Q: The target is the bacterial biotin carboxyl carrier protein of acetyl-CoA carboxylase, with this sequence: MALHTHPSDGTVATPSAAALAGGLGPQRSSSGLSVDSNPVPTPATGSIAPSPVANAAKDDAHVVRSPFVGTFYRSPSPSDPPFVEVGQRVSRGQTLCIVEAMKLMNEIEAEVEGIVLEIVAENSKPVQYGEALFRIARGS

The starting design is a 67-residue minibinder: SFAIERRKRKMKKFAKYWEENPELYEEMLRRFRERGLDDNPEATDEDYDRFYDESERILEEWARRRQ

This is the structural model for those sequences.
């Protein structure tokens, strides 16, 4: 009965984190409660992303995908620092990486402003057309 | 260089077609390797320019037949 020895379900206890959502309830403008009125109550700008970017951002993340088949590089050369790192803020148009194809180094630029949540592709490894390269939390 | 920028512009043009027609990329890659450009230290910028120009003509002919 190997299935039974993995009480994996024990971690389904969402009881903990869920409570935090309730604790914030008073902030209707903080659509952070999610289910309530999205941006409307505060056409003003404050409450949309009060901070939980790190947690909820993966659900709303913009995925940067490769526009062609090639090899993914995080830096312009092995001795150079990466263009961006996880946690770094990027601007629209900022170079994120290079995809090399047919002896041509193609710079891939950020399509949105935000914070890099994850670098999905591996340096020096092949990527396919449409393959996810980065996940970026949109937001100023 | 100016030549590099020309090739980059062509590559971006090609990628738009590859997005919906992956076989066009595979064909270009096959020609790239067939000409030995992938692993040829003696290949020159002119060799690459000719390859990209040829690839552009092929793509434009393909597109024309679709019209």

Where do they meet?

A: The site takes in target strand residues A101, L104, M105, N106 and E109, and loop residues P67, F68, V69, M102, K103, E111 and Y129. The binder's first helix lies against L104, F68 and Y129, its second against V69, M102 and K103, and its third against K103 and L104. All structures and effects on binding here come from a prediction model, so they are presumably sensible estimates, but none is a measurement.

Q: Binder K8, in the first helix, packs against target L104. What does K8Q do?

A: It comes out about level in the prediction, so the starting design remains the incumbent. The mutant has no reliable pose. Glutamine may replace enough of lysine's hydrocarbon stem to get by, but that is a guess.

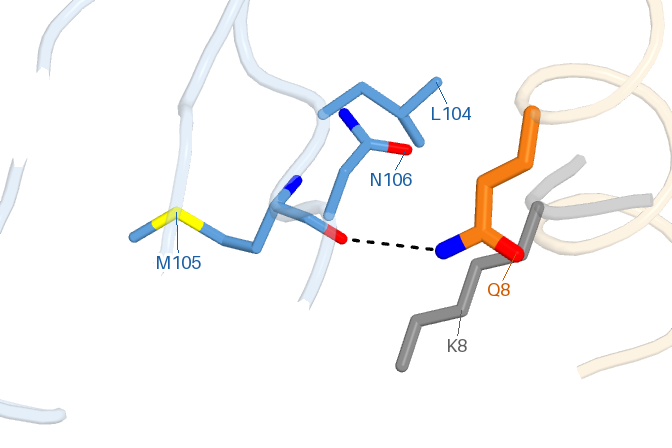
K8Q is shown near target L104, M105 and N106, with the old side chain gray, the new one orange and target residues blue. Each close-up shows one of several predicted models, with close polar atoms joined by dashes; some don't hold up in repeat predictions, and the text doesn't count them.

Q: What about M11L+F32L+Y48R? Binder M11 touches target A101 and L104, F32 touches M102 and K103, and Y48 rests on K103.

A: The calculation disfavors this mutant and cannot place it with confidence. Each helix has a contact residue altered, so blame is hard to assign, though putting arginine beside a target lysine could cause repulsion.

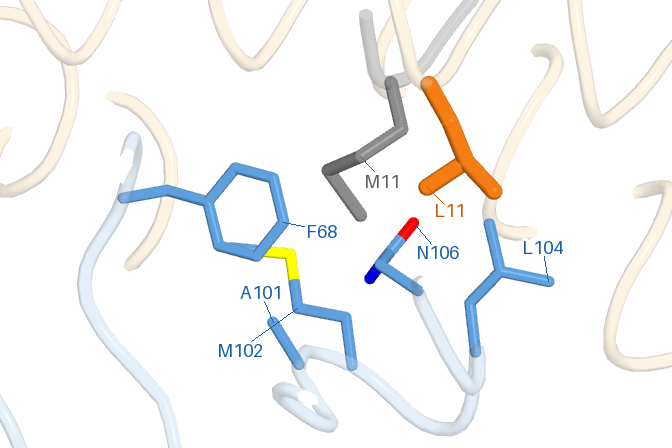
M11L is overlaid on the earlier pose, with target F68, A101, M102, L104 and N106.

Q: And F32L alone, replacing the second-helix ring that lies against target M102 and K103?

A: It also comes out behind, with an uncertain pose. Leucine is hydrophobic but lacks a broad flat face, which may be needed to cover the methionine and the lysine stem together.

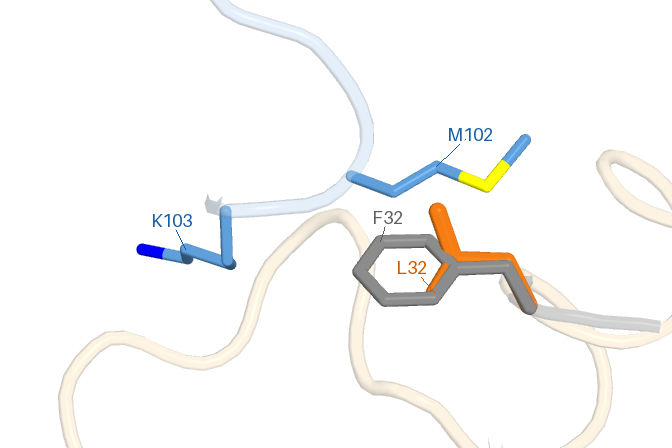
F32L is overlaid on the earlier pose, with target M102 and K103.

Q: How does K8L+F32I+F51I fare? Binder K8 contacts target L104, F32 contacts M102 and K103, and F51, in the third helix, only grazes M102.

A: It is disfavored by the calculation, and no dependable pose emerges. Losing the F32 ring is again a plausible cause, although the other mutations may contribute.

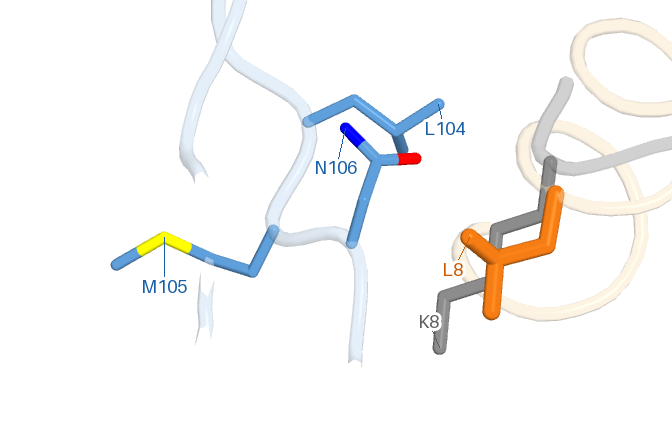
K8L is overlaid on the earlier pose, with target L104, M105 and N106.

Q: Binder L29, in the second helix, packs against target M102. What happens with L29R?

A: The prediction is essentially unchanged, and the incumbent stays. R29 makes no consistent target contact. Binder F32 loses K103, while Y52 gains a hydrogen bond to the backbone of target A101, so the changes may offset each other.

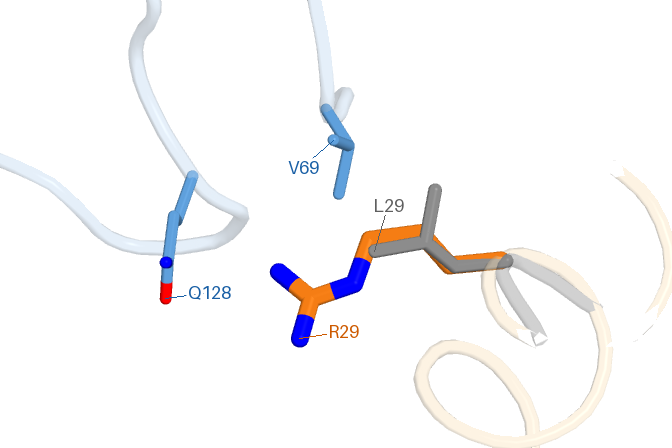
L29R is shown with the old binder overlaid on the new pose, near target V69 and Q128.

Q: Binder Y25, in the same helix, hydrogen-bonds to the backbone of target V69 and packs against V69 and M102. What does Y25M do?

A: It comes out ahead in the prediction and becomes the incumbent. M25 gives up the hydrogen bond and packs against target F68, V69 and Y129. Binder M11 and W18 now reach M102, and P22 replaces E19 against Y129. A flexible, nonpolar side chain probably lets the helices settle better around this hydrophobic patch.

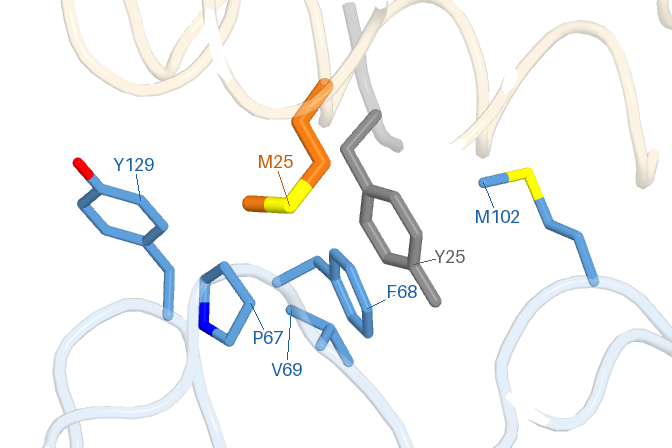
Y25M is shown with target P67, F68, V69, M102 and Y129.

Q: With M25 in place, binder L29 touches both V69 and M102 of the target. How does L29R do here?

A: The calculation has no clear preference, so L29 is kept. R29 packs against the same residues, presumably using its hydrocarbon stem while the charged tip stays in solvent.

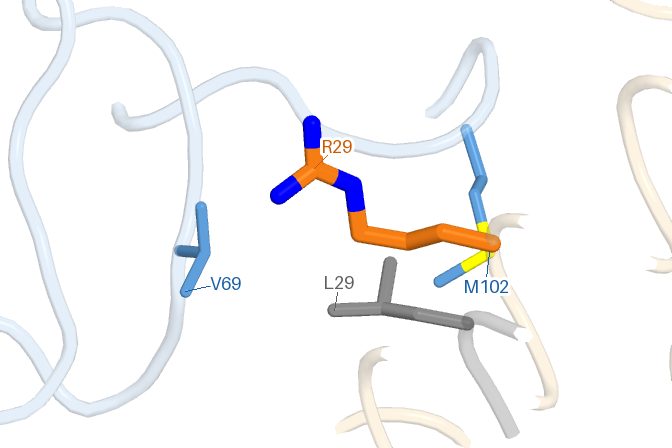
L29R is shown with target V69 and M102.

Q: Binder Y48, in the third helix, lies against target K103. What is the result of Y48Q?

A: This mutant falls behind the incumbent in the prediction. Q48 hardly reaches K103, and a new backbone hydrogen bond between binder D38 and K103 does not compensate. An aromatic ring probably supports the long lysine side chain better than a small amide can.

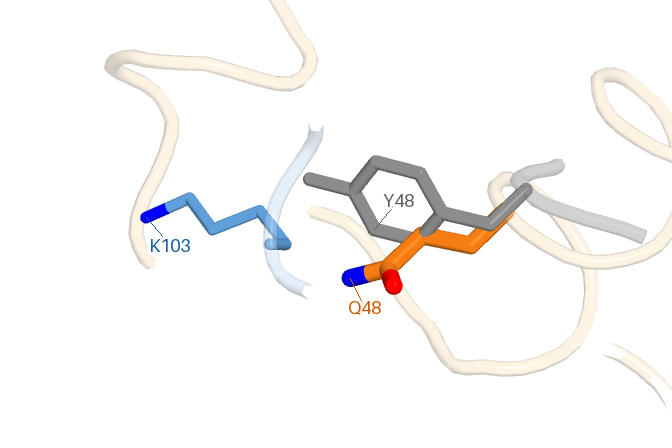
Y48Q is shown with target K103.

Q: What about I4L+A15E+Y48N? In the first helix, I4 brushes target L104 and A15 brushes P67 and F68, while Y48 packs against K103.

A: The calculation strongly disfavors it, and its pose is unresolved. Asparagine removes the ring, as glutamine did, and E15 puts a larger, charged group beside a nonpolar loop. Either could hurt, but their effects cannot be separated from each other or from I4L.

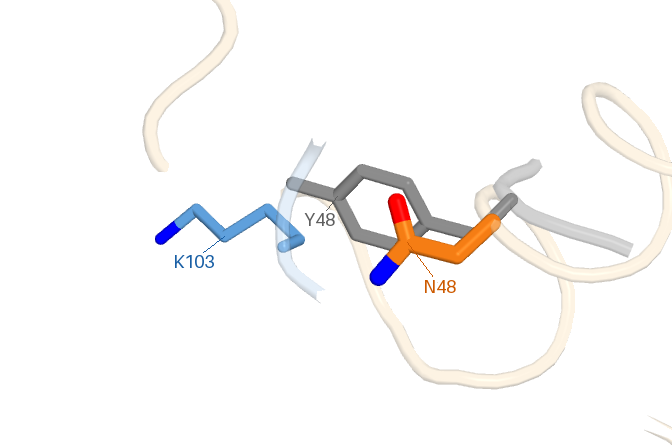
Y48N is overlaid on the earlier pose, with target K103.

Q: Binder D39 sits in a loop and only skims target K103. What does D39G do?

A: It comes out about even and is not carried forward. G39 has no persistent target contact, which suggests that the aspartate contributes little despite the nearby positive charge.

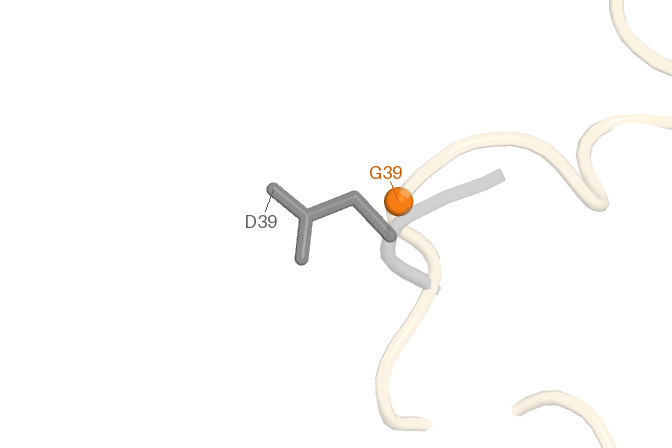
D39G is shown with no target residue close enough to be drawn.

Q: Binder R7, in the first helix, packs against target L104. How does R7F fare?

A: It lands far behind in the prediction, with no trustworthy pose. Phenylalanine might seem a good partner for leucine, and the contacts do not explain the loss. Perhaps this position needs a flexible stem with a water-soluble tip.

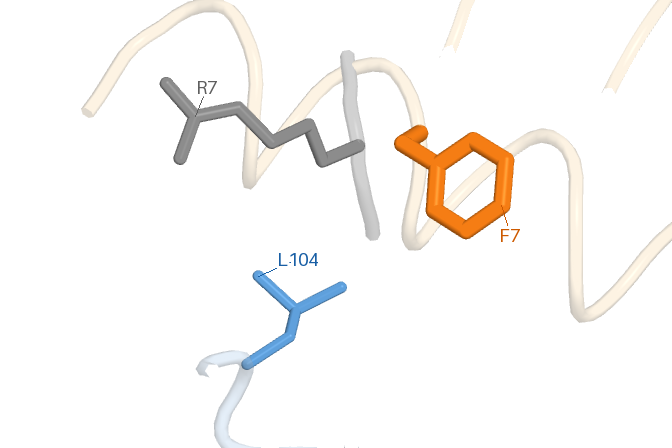
R7F is overlaid on the earlier pose, with target L104.

Q: Farther along that helix, binder W18 contacts target F68 and M102. What happens with W18F?

A: The calculation favors it by a large margin, making it the incumbent. F18 keeps the contact with F68 and lets go of M102, which binder M25 and F51 now pack against. The smaller ring seems to leave room for its neighbors to close around the target methionine.

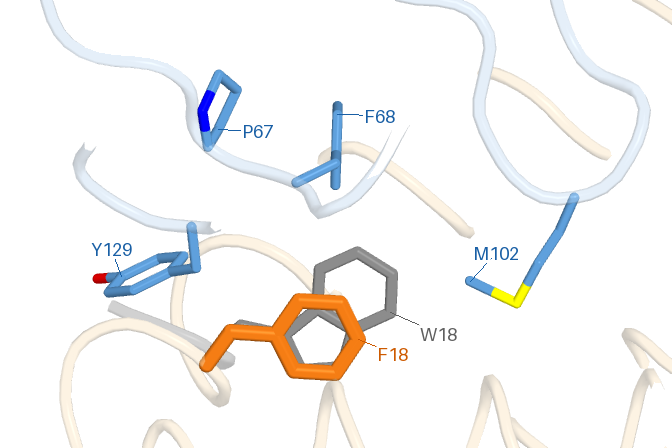
W18F is shown with target P67, F68, M102 and Y129.

Q: What about E19R+R35L+Y52F? Binder E19 grazes target Y129, R35 has no regular target contact, and Y52 packs against L104 and hydrogen-bonds to the M102 backbone.

A: This mutant comes out ahead, and all three mutations are carried forward. F52 retains L104 without the hydrogen bond, R19 lightly touches E111 and Y129, and L35 makes no lasting contact. Binder K12 gains a salt bridge with target E109. A more positive first helix may suit these target glutamates, but no single mutation can take the credit.

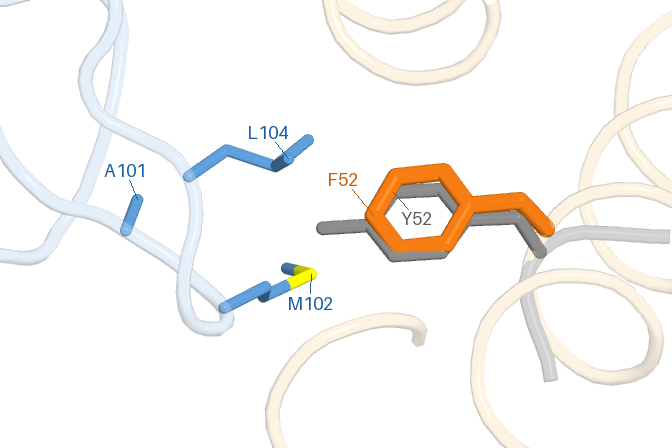
Y52F is shown with target A101, M102 and L104.

Q: How does E23S+E26L+S55N do? Binder E26, in the second helix, just reaches target V69, while E23 in that helix and S55 in the third have no stable target contacts.

A: It is favored by the calculation and takes over as the incumbent. L26 still only brushes V69, and S23 and N55 form no regular contacts, so the contacts do not account for the gain. Removing negative charge or adjusting the binder's own packing might be responsible.

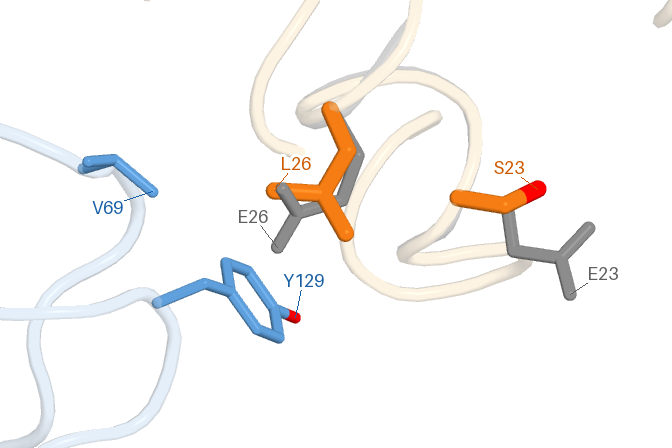
E26L and E23S are shown with target V69 and Y129.

Q: What of M11I+F18I+M28I? Binder M11 now touches target F68, L104 and N106. F18 packs against F68 and has a backbone hydrogen bond to Y129, and M28, in the second helix, packs against M102.

A: It is heavily disfavored by the calculation, which finds no convincing placement. Isoleucine branches close to the backbone, so it may lack methionine's reach and phenylalanine's surface while also suiting a helix less well than methionine. Which mutation matters most is unknown.

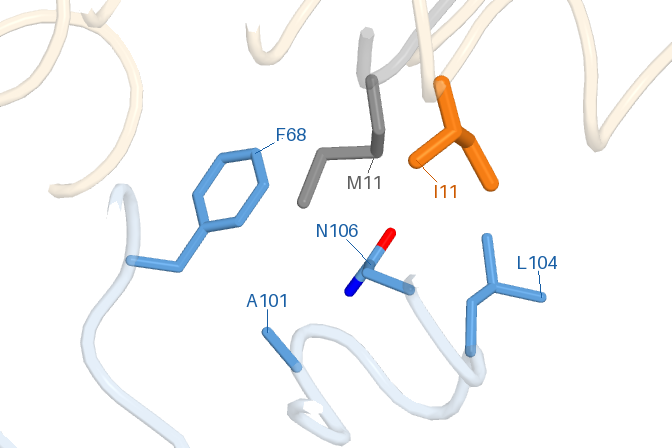
M11I is shown with target F68, A101, L104 and N106.

Q: And M28F alone, where the binder's methionine meets target M102?

A: It comes out behind, and the incumbent stays. F28 still packs against M102, and binder M11 joins it, but M25 loses that contact and D38 loses the backbone hydrogen bond it makes with K103 in the incumbent. The rigid ring probably crowds the space around M102.

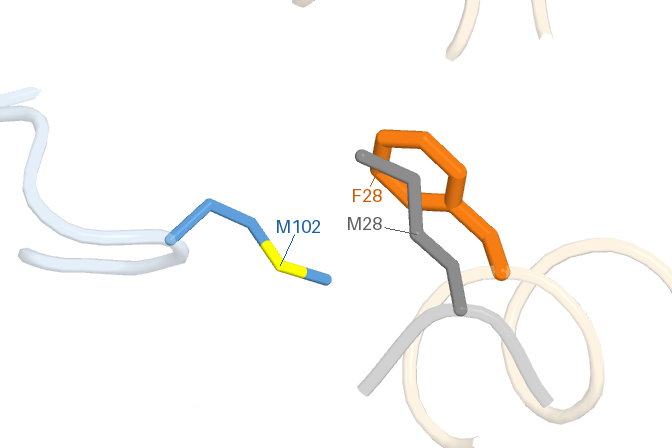
M28F is shown with target M102.

Q: Which design is best overall?

A: It is the one carrying W18F+E19R+E23S+Y25M+E26L+R35L+Y52F+S55N, which comes out far ahead of the start and has a confidently predicted interface. Its sequence is: SFAIERRKRKMKKFAKYFRENPSLMLEMLRRFRELGLDDNPEATDEDYDRFFDENERILEEWARRRQ

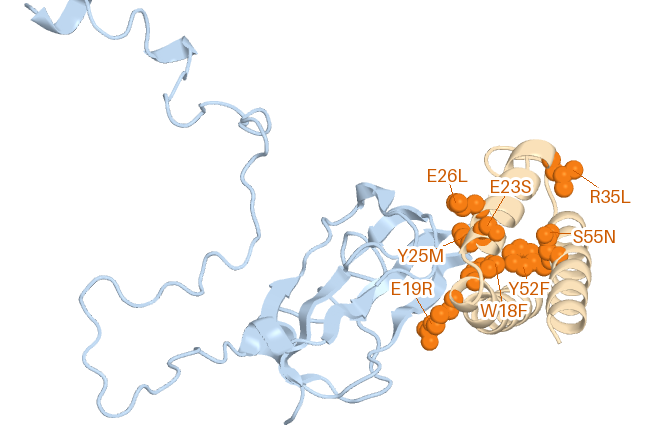
The final complex is shown with the target pale blue, the binder pale orange and the side chains that differ from the start as orange spheres.

Q: What does this target want from a binder?

A: The predictions favor a close-fitting nonpolar surface around target F68, V69 and M102. On the binder, that means phenylalanine over tryptophan at 18, methionine over tyrosine at 25, and methionine over phenylalanine at 28. Position 29 accepts leucine or arginine. Beside target K103, the predictions favor the aromatic rings of binder F32 and Y48.

In the best model, target L104 is covered by binder R7, K8, M11 and F52, while A15 meets F68 and P22 meets Y129. Binder K12 and R19 form salt bridges with target E109 and E111, although neither bridge is tested in isolation.

The calculation disfavors trading away the rings at 32 and 48, adding one at 7 or 28, and placing isoleucines at 11, 18 and 28 together. The hydrogen bonds of binder Y25 and Y52 appear dispensable, so predicted binding seems to depend more on how well the nonpolar side chains fit.